The target is a bacterial DNA ligase, possibly a single domain of it.

Target sequence: MEAYGVNMESKEQPLGSRFEGMTFVVTGTLPTLERKEAAALIEQQGGKVSGSVSKKTSMVLAGENAGSKLTKARELGIQVISEKELLDMLI

Starting nanobody, numbered sequentially along the chain: QVQLVESGGGLVQAGGSLKVSCAASGRPISYYTVAWFRQAPGKEREFVSGIPRNGRTYYADSVKGRFTISRDNTKNTVSLQMDSLKPEDTAVYYCAASVVLAPYIPNPEKYLYWGQGTQVTVSS

The predicted pose of the binder on its target:
């Protein structure tokens, strides 16, 4: 069994590319991140941030008082995640 | 928004030690990767050390083994202990903060928030 790093490549993307090909919408008030900070983190990982929810949206990052964007995500079957869930994807 | 203020710079002889500190206000420093960059006259700003949210420490090769970065969430500060100082370490030291993760920790253009800098001068 190789001890040095080999199996990590088979299980997940390295940091810096974890959101390649994904589009996010950020809405509401997040517990620790300002919305521009969350956007920067997503973009740093290769993701895109859009102002509106569409069928092309991969995930909606929703905080408190998320409003109509959360409703539209549900109507379109778009996954909704919390700040904690976003950060957990980057461990 | 977080505001950053560096302190602890000064004049020190080669071989000596100095500690610079970065105090954050407005938001907890634990929300961010905090990094030290330095800029000597006539040179590009360069990465020195960083500490992301998870507490893992990162160092430029030129300072490994001599410098130690640490975070104190109670005091809302990040510090850089600089030992075995050399004249080549003379620079303005800046702290910076953002939600940057590897591999981009050394990249100054990824940082949203910057302090004013503190001068470190190492004489021979």
């Amino acid at each position: 069994m190789e001890a040095y790093g080999v199996n990590m490549e088979s299980k997940e993307q390295p940091l810096g590319s974890r959101f390649e090909g994904m589009t996010f919408v950020v809405t509401g008030t997040l517990p620790t991140l300002e919305r521009k900070e969350a956007a920067a983190l997503i973009e740093q990982q290769g993701g895109k941030v859009s102002g509106s929810v569409s069928k092309k949206t991969s995930m909606v990052l929703a905080g408190e008082n998320a409003g109509s964007k959360l409703t539209k995500a549900r109507e379109l079957g778009i996954q909704v995640i919390s700040e904690k869930e976003l950060l957990d994807m980057l461990i | 928004q977080v505001q950053l203020v560096e302190s602890g710079g000064g004049l020190v002889q080669a071989g000596g030690s100095l500690k610079v500190s970065c105090a954050a206000s407005g938001r907890p420093i634990s929300y961010y990767t905090v990094a030290w960059f330095r800029q000597a006259p006539g040179k590009e700003r360069e990465f020195v050390s960083g500490i992301p949210r998870n507490g893992r420490t990162y160092y430029a090769d030129s300072v490994k083994g001599r410098f130690t970065i640490s975070r104190d969430n109670t005091k809302n500060t990040v510090s850089l202990q600089m030992d075995s100082l050399k004249p080549e370490d003379t620079a303005v030291y800046y702290c910076a903060a953002s939600v940057v993760l590897a591999p981009y920790i050394p990249n100054p253009e990824k940082y949203l928030y910057w302090g004013q800098g503190t001068q470190v001068t190492v004489s021979s």

Every structure and every effect on binding described here comes from computation, not experiment.

## Binder Tyr31 and Leu112

Do Y31D and L112Q strengthen, weaken or preserve predicted binding? They weaken it greatly, and the mutant cannot be placed reliably on the target. In the starting design, Tyr31 in CDR1 rests against target Thr32, and Leu112 in CDR3 against target Glu37. Smaller or more polar replacements may forfeit that packing.

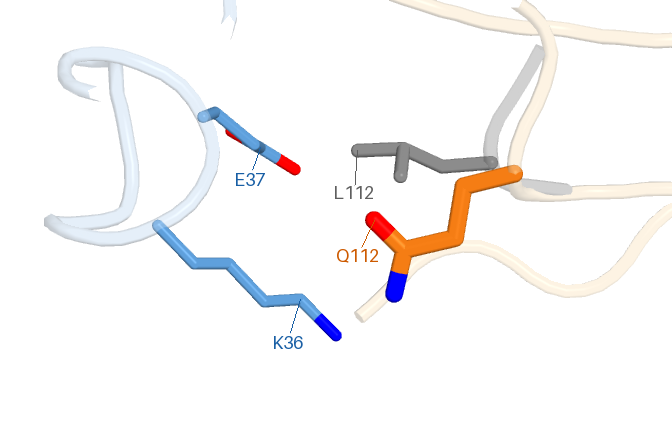
L112Q is overlaid on the earlier pose near target Lys36 and Glu37, with the old side chain gray, the new one orange and target residues blue. Only one of the repeated predictions is pictured each time, with dashes for its possible hydrogen bonds; the text follows the consensus of the predictions, so the two can differ.

## Binder Val99 and Ala102

How do V99T and A102P affect the computed favourability of binding? It stays about the same, so neither edit is kept. In CDR3, Thr99 retains valine's contacts with target Glu37 and Leu41 and adds a hydrogen bond to the Glu37 backbone. Pro102 settles against target Leu15, which alanine only grazes. These added contacts bring no net gain.

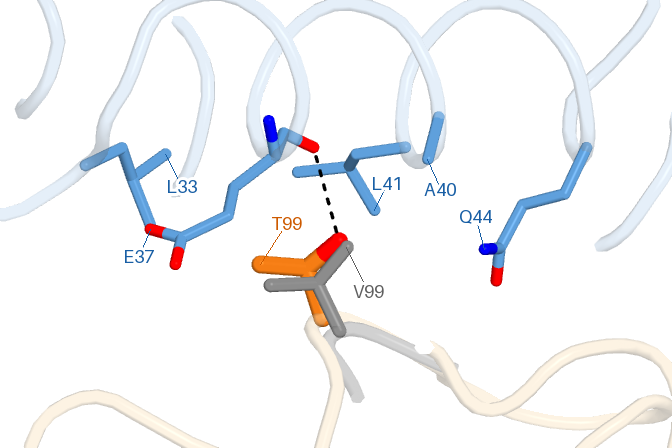
V99T is shown with target Leu33, Glu37, Ala40, Leu41 and Gln44.

## Binder Arg27 and Tyr113

Does the R27K, Y113R mutant gain or lose predicted affinity? It loses affinity, and its placement is uncertain. Arg27 in CDR1 ordinarily hydrogen-bonds to the target's Thr32 backbone and lies along Glu34. Tyr113 in CDR3 covers target Lys36 and Glu37, hydrogen-bonding to the latter. Positive charge alone seems not to replace these fits.

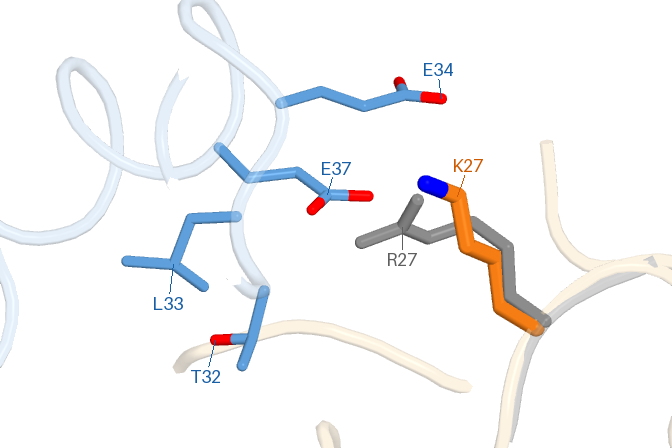
R27K is overlaid on the earlier pose beside target Thr32, Leu33, Glu34 and Glu37.

## Binder Arg53 and Ala102

Do R53M and A102F affect how the nanobody is predicted to bind? They seem to: binding weakens, and no dependable pose emerges. Arg53 in CDR2 only skims target Thr32, Leu33 and Leu87, as Ala102 does Leu15, Gly16 and Gln45. Such light contacts explain little, though phenylalanine may be too bulky here.

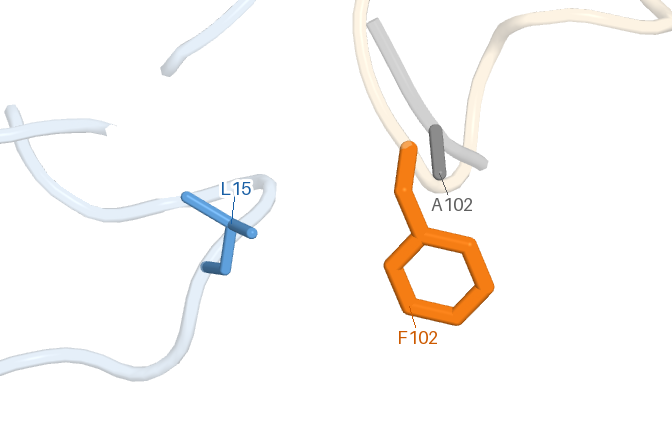
A102F is shown beside target Leu15.

## Binder Ser98 and Ala102

Would S98G with A102P make a stronger or weaker candidate? Much stronger, by prediction, and this becomes the running best. Neither serine nor glycine at 98 touches the target steadily, while Pro102 again meets target Leu15. Binder Val99 exchanges its contact with target Glu37 for a backbone hydrogen bond to Gln44. A102P gives no gain alongside V99T, so glycine may help reshape CDR3, but neither edit is tested alone.

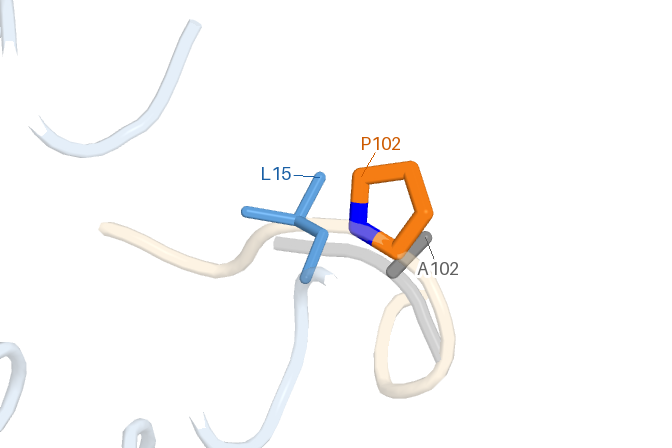
A102P is shown beside target Leu15.

## Binder Arg27 and Val99

What is the best estimate for binding with R27Y and V99S? It is far weaker than the running best, with no trustworthy pose. Tyrosine lacks the charged, flexible side chain that Arg27 extends to target Thr32 and Glu34. Serine offers less nonpolar surface than Val99, which now nestles against target Leu33 and Leu41. Either loss could matter.

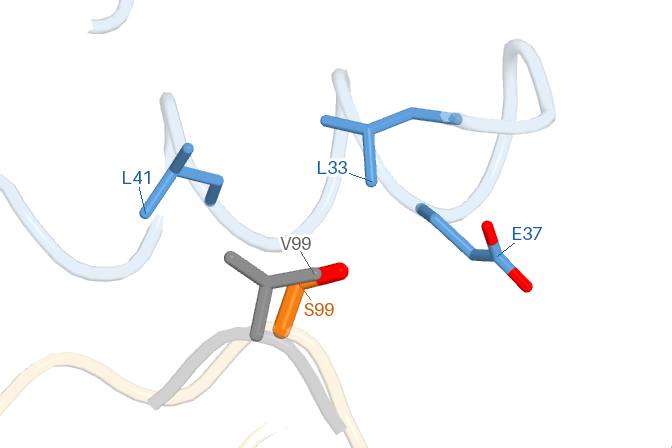
V99S is overlaid on the earlier pose near target Leu33, Glu37 and Leu41.

## Binder Val100 and Pro102

What do V100L and P102A do to the modelled favourability of binding? It drops steeply. Leu100 merely brushes target Leu41 and Gln44, much as valine brushes Gln44, and Ala102 gives up target Leu15. Binder Tyr104 also loses target Gly16, and binder Leu112 loses Ala40. New contacts, including a salt bridge from binder Arg27 to target Glu37, apparently fail to compensate.

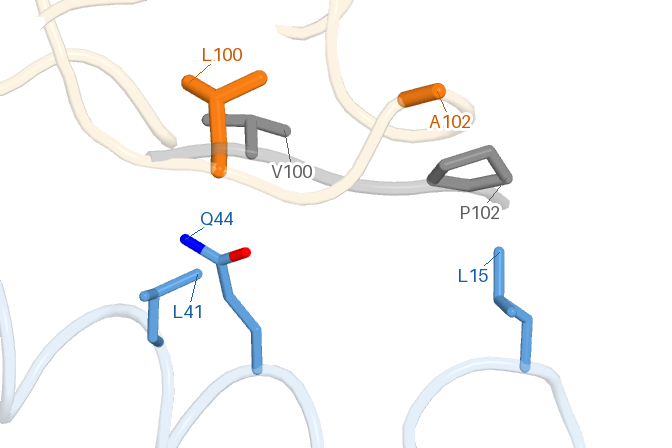
P102A and V100L are shown with target Leu15, Leu41 and Gln44.

## Binder Tyr32 and Leu101

Is predicted affinity gained or lost with Y32W and L101D? Much is lost, and the pose is unresolved. Tyr32 in CDR1 lies against target Glu37 and hydrogen-bonds to it, using a hydroxyl that tryptophan lacks. Leu101 in CDR3 sits against target Leu41 and Leu90, its backbone bonded to Gln44. That oily patch probably suits aspartate poorly.

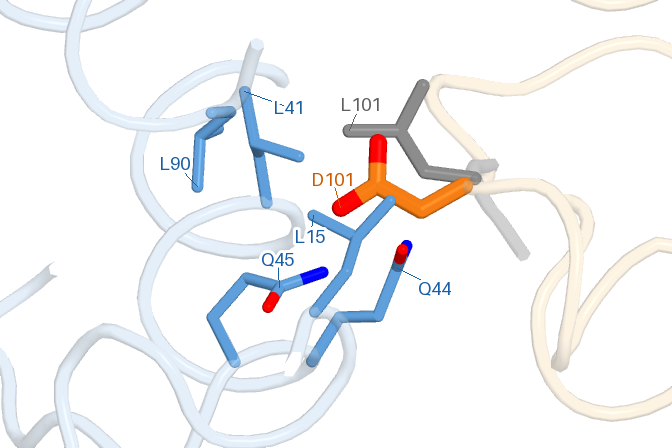
L101D is overlaid on the earlier pose among target Leu15, Leu41, Gln44, Gln45 and Leu90.

## Binder Tyr32 and Leu101 again

Do Y32H and L101W change predicted binding? They seem to: it weakens sharply, leaving no reliable pose. Histidine may be too short to reach target Glu37 as Tyr32 does. Tryptophan is hydrophobic, but may overfill Leu101's place beside target Leu41 and Leu90.

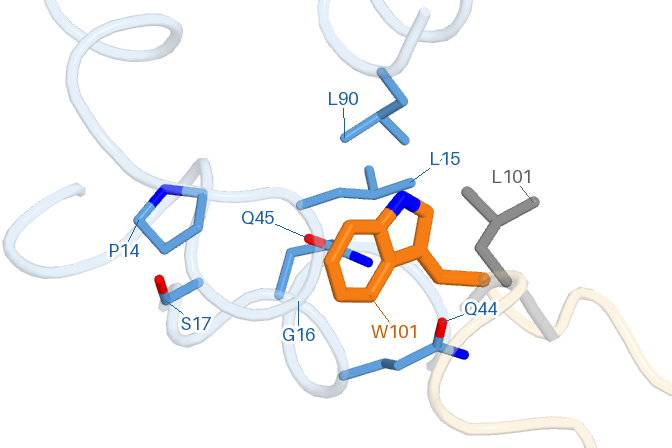
L101W is overlaid on the earlier pose near target Leu15, Gly16, Gln44, Gln45 and Leu90.

## Binder Pro103 and Leu112

Is the P103F, L112G mutant a stronger or weaker candidate? Far weaker, the model suggests, and its position is unclear. Pro103 hardly meets target Leu15 and Gly16, but may stiffen CDR3. Glycine removes the side chain that Leu112 lays across target Glu37 and Ala40.

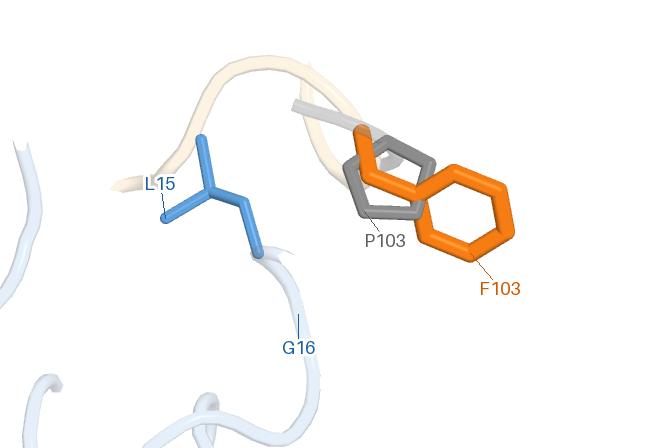
P103F is overlaid on the earlier pose beside target Leu15 and Gly16.

## Binder Pro103 and Tyr104

Is binding strengthened, weakened or preserved by P103S and Y104H? Greatly weakened, by this estimate. The binder shifts, and Ser103 makes no lasting contact. Tyr104 in CDR3 spans target Gly16 and Gln44 and hydrogen-bonds to the Gly16 backbone, whereas His104 keeps only Gln44, bonding to its backbone instead. Losing the Gly16 anchor may outweigh contacts gained elsewhere.

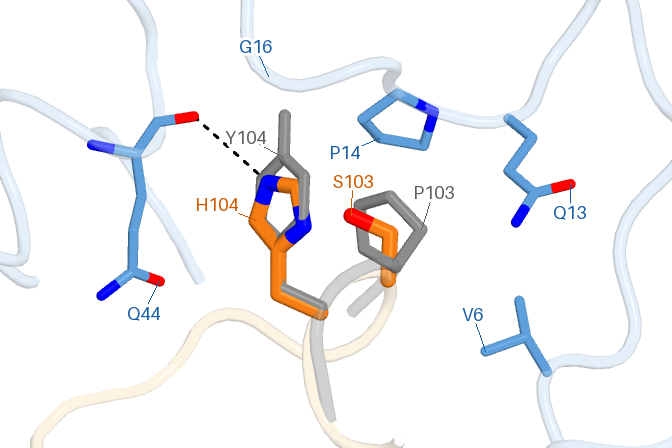
Y104H and P103S are shown near target Pro14, Gly16 and Gln44, with the old binder overlaid on the new pose.

## Binder Tyr31 and Pro103

How does computed binding respond to Y31F and P103S? It becomes much less favourable, with no settled pose. Phenylalanine keeps the ring that Tyr31 sets against target Thr32, and Pro103's contacts are faint, so contacts do not explain the drop. The missing hydroxyl or a looser CDR3 could contribute.

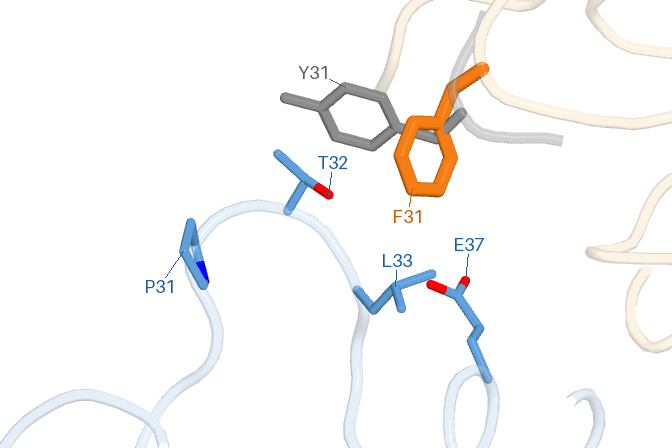
Y31F is shown with target Pro31, Thr32, Leu33 and Glu37.

## Binder Leu101 and Leu112

Does the L101R, L112I mutant gain or lose affinity? It is predicted to lose a great deal, and cannot be positioned with confidence. Arginine brings length and charge where Leu101 meets target Leu41 and Leu90. Isoleucine stays nonpolar, but its different branching may alter the fit against target Glu37 and Ala40.

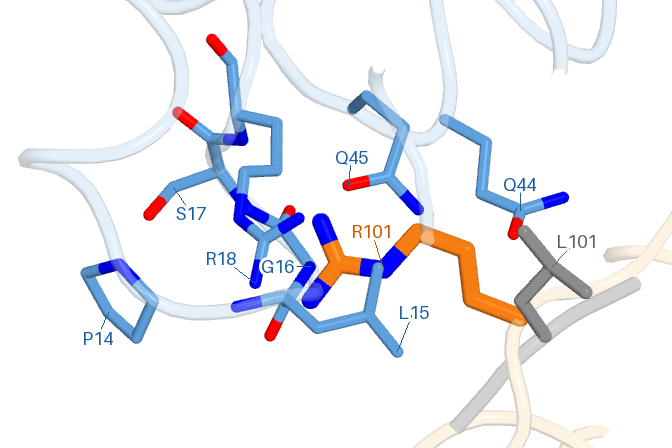
L101R is overlaid on the earlier pose near target Leu15, Gly16, Arg18, Gln44 and Gln45.

## Binder Pro52 and Val100

Do P52L and V100A affect modelled binding? They seem to: it improves, and this mutant becomes the running best. Position 52 in CDR2 has no stable target contact before or after, and Ala100, like valine, only grazes target Gln44. Binder Val99 gains contact with target Ala40, suggesting an indirect adjustment that either edit could cause.

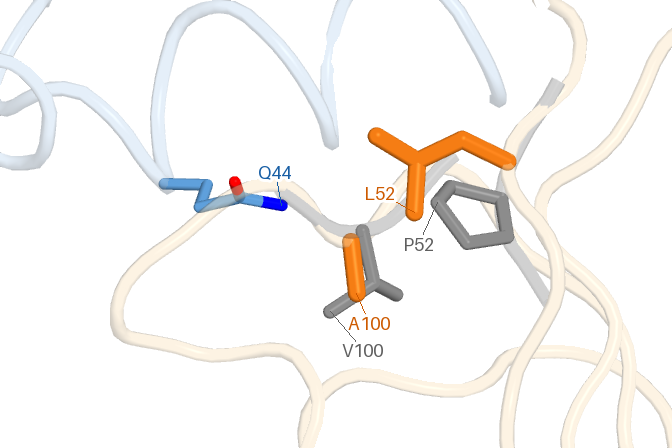
V100A and P52L are shown with target Gln44.

## Binder Tyr31 and Ala100

Would Y31N with A100L be a stronger or weaker candidate? Far weaker, by prediction, and without a credible pose. Asparagine removes Tyr31's ring from target Thr32. Leucine adds bulk where Ala100 just reaches target Gln44, and may crowd the loop.

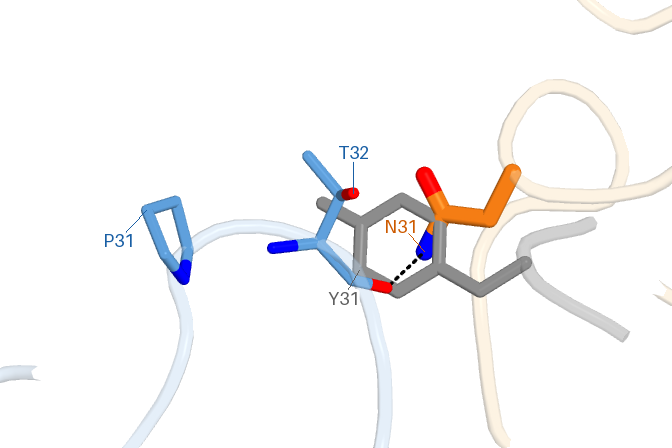
Y31N is shown beside target Pro31 and Thr32.

## Binder Ala100 and Pro103

Do A100S and P103Y strengthen, weaken or preserve binding? They weaken it greatly, by this estimate. Ser100 still only skims target Gln44, while Tyr103 presses on target Gly16, which proline just grazes. The binder shifts, however: its Val99 loses target Ala40 and the bond to Gln44, and its Pro102 leaves target Leu15. Those losses probably outweigh the new contact.

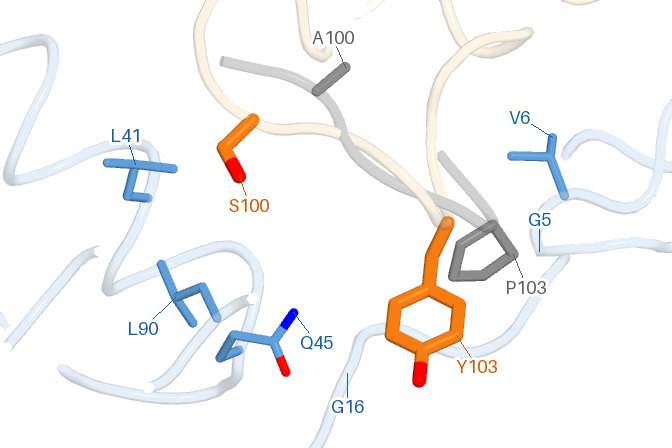
P103Y and A100S are shown near target Gly16, Leu41, Gln45 and Leu90, with the old binder overlaid on the new pose.

## What the predictions favor

The best design carries P52L, S98G, V100A and A102P. It has a confidently modelled interface and is predicted to bind far better than the starting nanobody.

Final sequence: QVQLVESGGGLVQAGGSLKVSCAASGRPISYYTVAWFRQAPGKEREFVSGILRNGRTYYADSVKGRFTISRDNTKNTVSLQMDSLKPEDTAVYYCAAGVALPPYIPNPEKYLYWGQGTQVTVSS

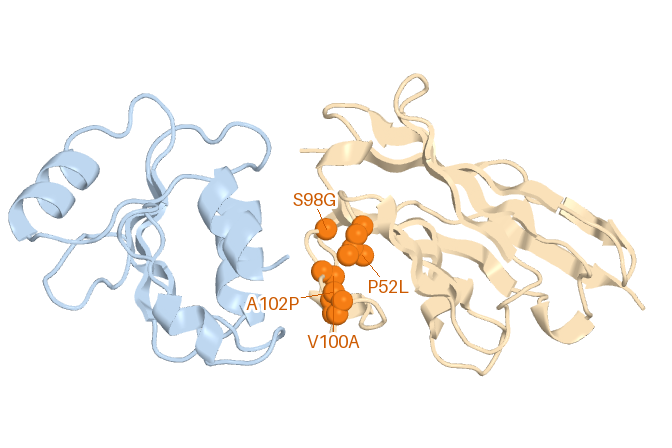
The final complex shows the target in pale blue, the binder in pale orange and the side chains changed from the start as orange spheres.

Because the edits come in pairs, each position's preference is an inference. The predictions favor modest nonpolar side chains in CDR3: Val99 against target Ala40 and Leu41, Leu101 against Leu41, Leu90 and Ile91, Pro102 against Leu15, and Leu112 against Glu37 and Ala40. The backbones of Val99 and Leu101 both hydrogen-bond to target Gln44.

Around them, the predictions favor tyrosines that combine packing with hydrogen bonding: Tyr32 and Tyr113 at target Glu37, and Tyr104 at Gly16. Binder Tyr31, Arg27 and Arg53 hold target Thr32, while binder Gln1 bonds to Glu34 and Lys36. Gly98, Ala100, Pro103 and Leu52 may help by shaping the binder's loops.

The predictions argue against charge or extra bulk at binder position 101, large side chains at 100 or 102, replacing Pro103 or Leu112, and swapping out the interface tyrosines, even for other aromatic residues.